# Mutating a minibinder against the NTF2 domain of nuclear RNA export factor 3

A tryptophan on a β-strand, with a tyrosine as its neighbour, marked the chosen site on the NTF2 domain of human nuclear RNA export factor 3. The site also took in polar strand residues and a loop rich in lysine and arginine.

Target sequence: LVLQFLQQYYLIYDSGDRQGLLSAYHDEACFSLSIPFNPEDSAPSSFCKFFKDSRNIKILKDPYLRGELLKHTKLDIVDSLSALPKTQHDLSSFLVDMWYQTEWMLCFSVNGVFKEVEGQSQGSVLAFTRTFIATPGSSSSLCIVNDKLFV

Starting binder, a helical protein of 81 residues: QELIAEQIERLVDIFEEDPSEFALRLYFRHIRDEETLEDYRDQTREAIRREPDPFRREALRVILKAVEERLREVRRERRRQ

Predicted starting complex, target first:
């Protein structure tokens, strides 16, 4: 179930039109993006410009700003995802850790890599960690309730 | 029991900025065993005492609320038979 979900999700995510992900998110869903500050990272990436949208807790001291960076509606979530750089994920690299599974909920984390496919950073390989909380849908689908992306 | 502590830490990592009561209700919904819920409650209380970060502590408090709510539900269901 999880592997099929990831295959379908990233097929759409990497397609260049992320609006197709709208139906994957629950009405109560939340999304957050974290891009760590690493002064030793000399490789530029398309994600550098999204640092101000990061919810890195150690950097953020303002509770209002932290609340503003959390995306709450599925329309806002998909718009935020659509604004992120174009990618090609290497599904064979994925390490999936399903750490909670019930009839109402699956909680799993994905560690893997993807390639940037546009801009000056084209061809760069980046590591990511993503944690999904999802509820099973009526037709063997998953509906995302929480999505935390760490690049 | 070590598994429960690991699960609590994963929940805190996810919910430290904005705990979702909806997701936490779903998380505990399958647990009917009173002793398991009491173990979650006790380990969450201990985690609150040890947690130095105020945002992680607040997430732990919302987790505790969800556990206590579920424990009350299970106890009510037992009385009804």
């Amino acid at each position: 179930l999880v592997l099929q979900f990831l295959q379908q999700y990233y097929l759409i995510y990497d397609s260049g039109d992320r609006q197709g992900l709208l139906s994957a998110y629950h009405d109560e869903a939340c999304f957050s993006l974290s891009i760590p500050f690493n002064p030793e990272d000399s490789a530029p990436s398309s994600f550098c410009k999204f640092f101000k949208d990061s919810r890195n807790i150690k950097i953020l001291k303002d509770p209002y700003l932290r609340g503003e960076l959390l995306k709450h509606t599925k329309l806002d979530i998909v718009d935020s995802l659509s604004a992120l750089p174009k990618t090609q994920h290497d599904l064979s690299s994925f390490l999936v850790d399903m750490w909670y599974q019930t009839e109402w909920m699956l909680c799993f984390s994905v560690n893997g890599v993807f390639k940037e496919v546009e801009g000056q950073s084209q061809g760069s390989v980046l590591a990511f960690t993503r944690t999904f909380i999802a509820t099973p849908g009526s037709s063997s689908s998953l509906c995302i309730v929480n999505d935390k992306l760490f690049v | 029991q070590e598994l429960i502590a690991e699960q609590i830490e994963r929940l805190v990592d996810i919910f430290e900025e904005d705990p979702s009561e909806f997701a936490l209700r779903l998380y505990f919904r399958h647990i009917r065993d009173e002793e398991t819920l009491e173990d979650y409650r006790d380990q969450t209380r201990e985690a609150i005492r040890r947690e130095p970060d105020p945002f992680r502590r607040e997430a732990l408090r919302v987790i505790l609320k969800a556990v206590e709510e579920r424990l009350r539900e299970v106890r009510r269901e037992r009385r009804r038979q």

All structures and effects on binding described here were computed, not measured. Each mutant was made from the best design so far, the parent sequence, and compared with it.

Mutant 1. Q7M/R10M altered the binder's first helix, where Gln7 hydrogen-bonded to the backbone of target Trp99, and Arg10 lay against that tryptophan while pairing with target Asp97. Little change in binding was expected, and the parent sequence stayed. The binder shifted, with Met7 against target Tyr100 and Met10 against Trp99. New contacts may have offset the lost polar bonds.

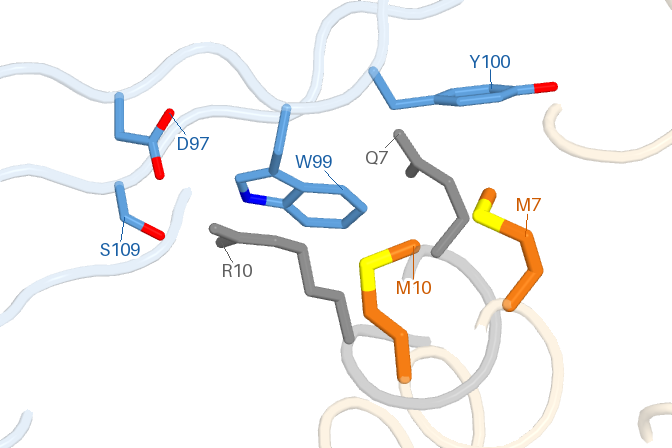
Q7M/R10M near target Asp97, Trp99 and Tyr100, with old side chains gray, new ones orange and target residues blue. The close-ups each come from a single predicted structure, whose polar contacts are dashed; a bond that most other predictions lack is treated as absent in the text.

Mutant 2. R29W replaced a binder loop arginine that rested on target Trp104. The mutation was expected neither to help nor to hurt, and was dropped. Trp29 met the same partner, so an aromatic ring apparently offered no more than arginine's long, flat-tipped side chain.

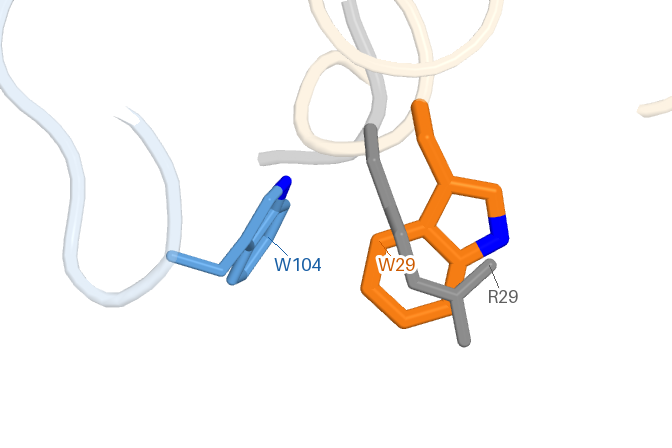
R29W beside target Trp104.

Mutant 3. E16Y changed a first-helix glutamate that touched target Ile57 and formed a salt bridge with target Lys148. Predicted binding held steady, and the parent sequence was retained. Tyr16 still touched Ile57, and its backbone bonded to target Arg66, suggesting that this salt bridge was replaceable.

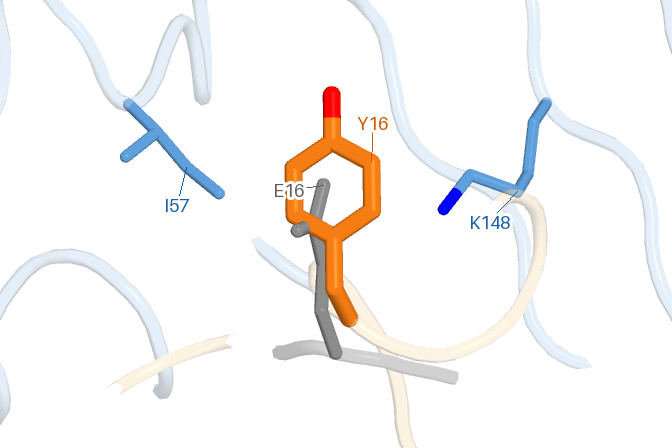
E16Y with target Ile57 and Lys148.

Mutant 4. Q7M/H30W/F55D involved Gln7, bonded to target Trp99; loop residue His30, against target Thr102 and Trp104; and fourth-helix Phe55, against target Arg66. Together they were expected to make little difference, and none was kept. Met7 lay on Trp99, Trp30 additionally reached target Glu103, and Asp55 touched target Ile57 and formed a salt bridge with Arg66. Losses elsewhere, including binder Ile14's contact with Trp99, may have cancelled any gain.

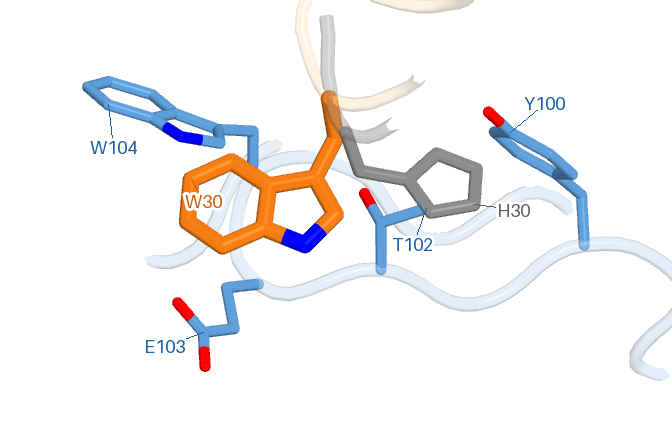
H30W near target Thr102, Glu103 and Trp104.

Mutant 5. S20N lengthened a binder loop serine that had no consistent contact with the target. This was expected to help, and the mutant became the parent sequence. Asn20 nestled against target Cys30 and hydrogen-bonded to target Asn146. Its amide probably reached a polar partner that lay beyond serine's short hydroxyl.

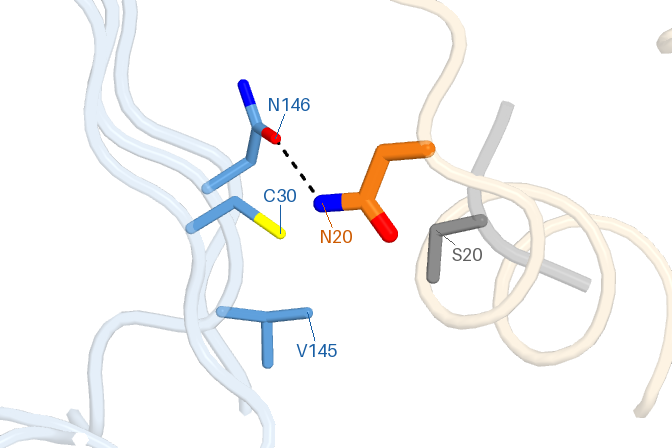
S20N with target Cys30, Val145 and Asn146.

Mutant 6. E17V/N20S/L26R reversed that mutation and changed two helical residues. Glu17 had paired with target Lys148, hydrogen-bonded to target Ser34 and touched target Arg55 and Ile57, while Leu26 had rested on target Met105. The combination was expected to hurt badly and was discarded. The binder could no longer be placed reliably. Losing the polar bonds of Glu17 and Asn20, or putting a charge beside Met105, could each have contributed.

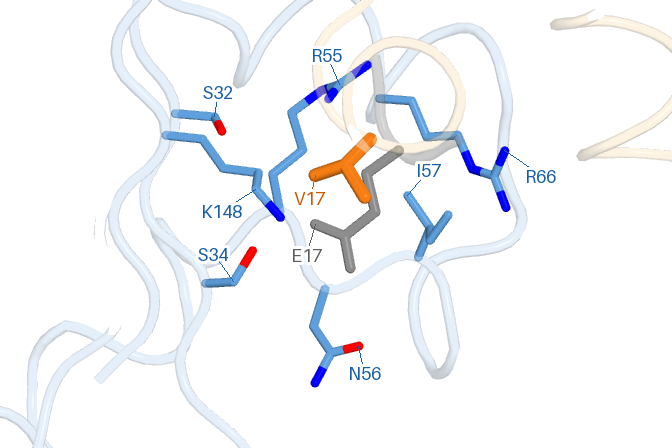
E17V among target Ser34, Arg55, Ile57 and Lys148.

Mutant 7. Y27D/H30D introduced two aspartates. Tyr27, in the second helix, had lain against target Tyr100, Met105 and Cys107, and His30 against target Thr102 and Trp104. These mutations were expected to hurt severely, so the parent sequence stood. No dependable binding arrangement emerged. Short, charged side chains are costly to remove from water and presumably suited this largely nonpolar patch poorly, though their separate effects were unknown.

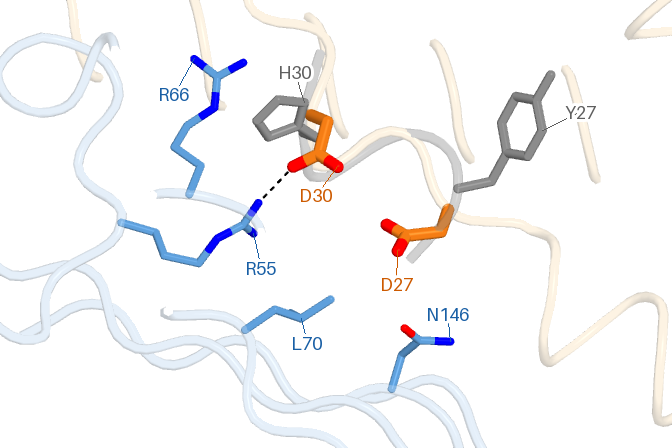
Y27D/H30D, with the old binder laid onto the new pose, near target Arg55, Arg66, Leu70 and Asn146.

Mutant 8. Y27L/I31L put leucine in place of the same tyrosine and of a loop isoleucine that only grazed target Tyr100. The pair was expected to help greatly, and both entered the parent sequence. Leu27 kept the tyrosine's three partners and its backbone bond to Tyr100, and also reached target Ile133, while binder Leu26 gained target Val145. Leu31 remained peripheral. A closer nonpolar fit at position 27 was a plausible cause, but neither mutation was tested alone.

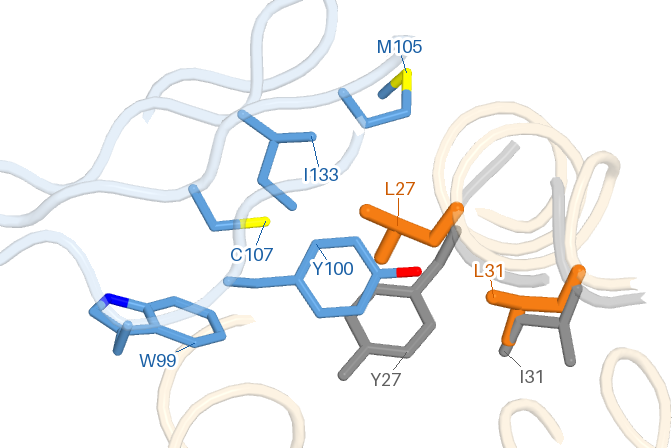
Y27L/I31L near target Tyr100, Met105, Cys107 and Ile133.

Mutant 9. D18N/H30L/F55D changed loop residue Asp18, which paired with target Arg55 and touched target Leu70, along with His30 and Phe55, by then against target Trp104 and Ile57 respectively. Expected to hurt considerably, the set was rejected. Yet Asn18 hydrogen-bonded to target Ser32, Asn146 and Asp147, Leu30 touched target Glu103 and Trp104, and Asp55 paired with target Arg66. Binder Glu17 lost its salt bridge, but the contacts did not explain so large a setback.

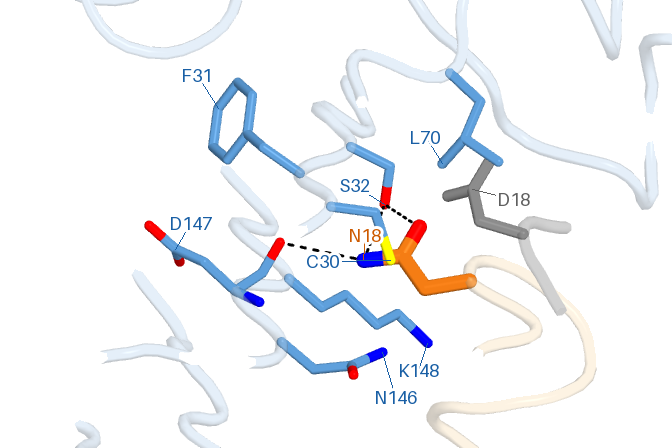
D18N with target Ser32, Leu70, Asn146 and Asp147.

Mutant 10. L11F/D33S enlarged a first-helix leucine lying on target Trp99 and replaced a loop aspartate that lacked a regular partner. The expected effect was negligible, and neither was adopted. Phe11 spanned target Trp99 and Tyr100, whereas Ser33 found no partner either. The broader aromatic contact may have been offset by binder Leu26 leaving target Met105 and Val145.

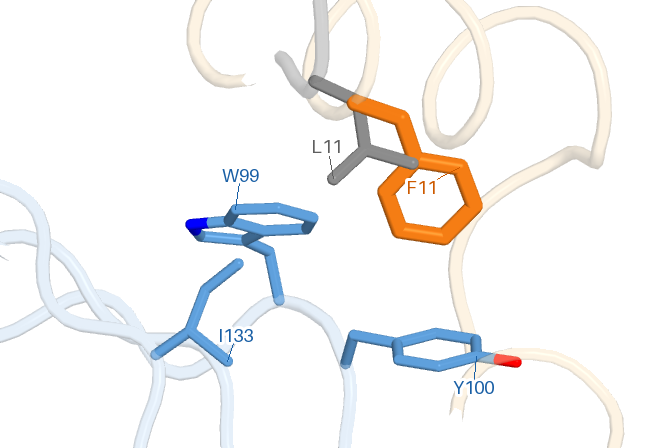
L11F beside target Trp99, Tyr100 and Ile133.

Mutant 11. L11F/D18N/F55D recombined earlier mutations, at residues that touched target Trp99, Arg55 and Ile57 respectively. This combination was expected to help, and all three were carried forward. Phe11 covered target Trp99 and Tyr100, Asn18 bonded to target Ser32, Asn146 and the Asp147 backbone, and Asp55 paired with target Arg66. Unlike aspartate, asparagine can donate as well as accept hydrogen bonds, which probably suited these polar strands. Mutant 9 shared two of these mutations, and L11F had looked neutral in mutant 10, so H30L became the likeliest source of the earlier setback.

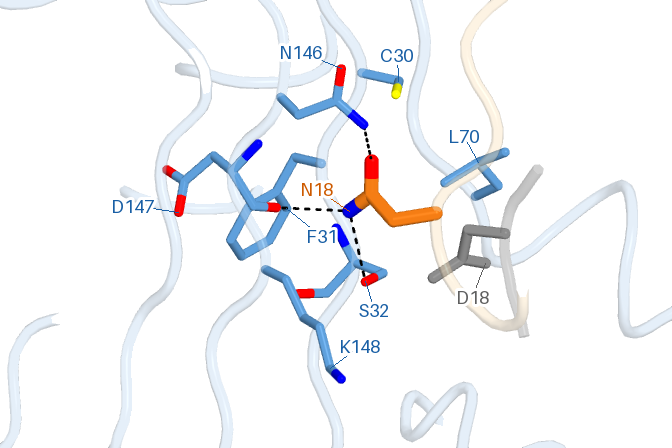
D18N with target Ser32, Asn146, Asp147 and Lys148.

Mutant 12. R10D/N18W/F22Y altered Arg10, the partner of target Asp97; Asn18, with its hydrogen-bond network; and second-helix Phe22, against target His26, Glu28 and Val145. The changes were expected to hurt and were not kept. Asp10 still touched target Trp99 but lost the salt bridge, Trp18 touched only target Leu70, and Tyr22 added a bond to His26. Since mutant 1 had tolerated losing Arg10, the broken network or an acid placed near Asp97 seemed the more likely cause.

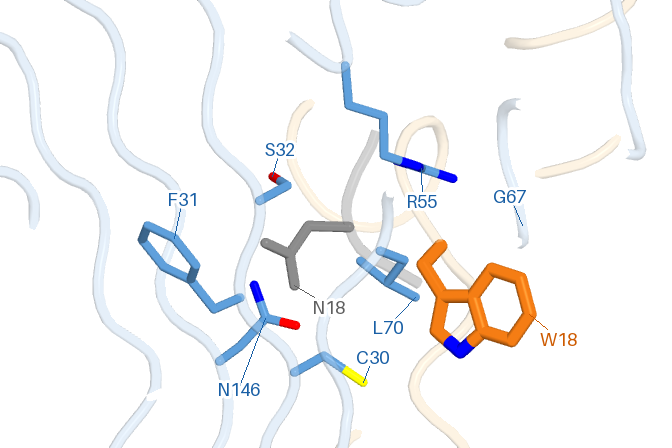
N18W near target Ser32, Leu70 and Asn146.

Mutant 13. F11L/I14S/E17G shrank three first-helix side chains. Phe11 had covered target Trp99 and Tyr100; Ile14 had touched target Thr131, Ile133, Asn146 and Lys148; and Glu17 had engaged target Ser34, Arg55, Ile57 and Lys148. The trimming was expected to hurt, leaving the parent sequence in place. The binder shifted: Leu11 reached only Trp99, Ser14 made just a backbone bond to Asn146, and Gly17 held no lasting contact. Lost packing along the helix probably mattered, and glycine may also have loosened it.

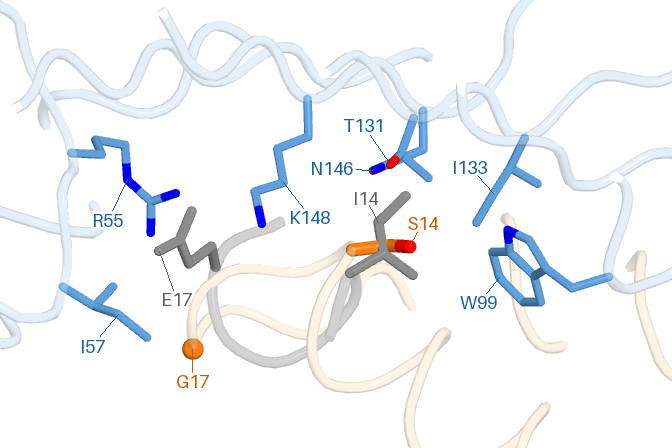
I14S/E17G near target Ile57, Thr131, Ile133, Asn146 and Lys148.

Mutant 14. D13Y/E17W placed aromatic rings at Asp13, whose backbone bonded to target Lys148, and at Glu17, which paired with that lysine. Binding was expected to stay about the same, and the parent sequence was kept. Tyr13 preserved the backbone bond and leaned on Lys148, while Trp17 spread over target Asn56, Ile57, Lys58, Lys148 and Phe150. Broad packing apparently compensated for glutamate's polar bonds.

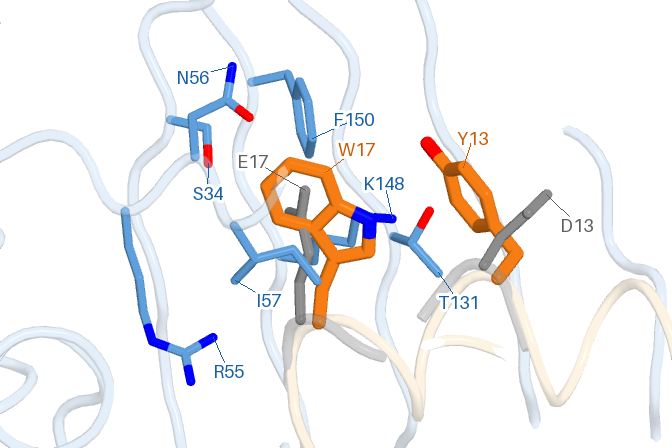
D13Y/E17W among target Asn56, Ile57, Lys148 and Phe150.

The best design was mutant 11, which carried L11F/D18N/S20N/Y27L/I31L/F55D relative to the start. Together these mutations were expected to help greatly, and the interface was modelled with confidence.

Final sequence: QELIAEQIERFVDIFEENPNEFALRLLFRHLRDEETLEDYRDQTREAIRREPDPDRREALRVILKAVEERLREVRRERRRQ

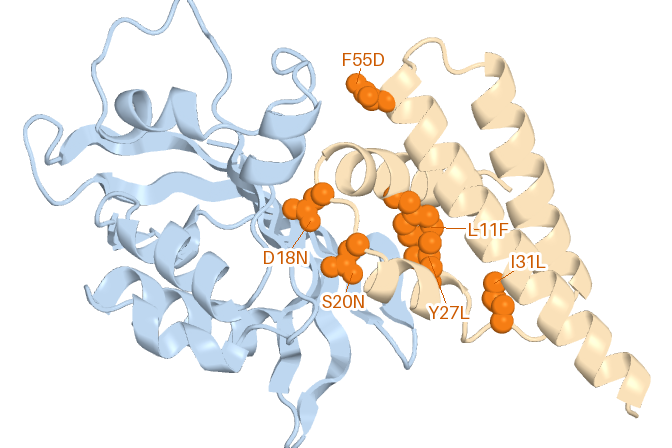
The final complex, with the target pale blue, the binder pale orange and side chains that differ from the start as orange spheres.

The predictions favored nonpolar binder side chains over the target's Trp99, Tyr100, Met105 and Ile133: phenylalanine or leucine at position 11, isoleucine at 14, and leucines at 26 and 27. Beside target Asn146 they favored asparagines at binder positions 18 and 20, although only the latter was tested alone. Position 17 appeared to need a large side chain, either glutamate or tryptophan, and position 30 a ring, either histidine or tryptophan. Binder Arg10 and Asp55 complemented target Asp97 and Arg66, though neither was shown to be essential.

The changes to avoid, all inferred from combined mutations, were small residues at binder positions 14 and 17, charges at 26 and 27, aspartate or leucine at 30, tryptophan at 18 and an acid at 10.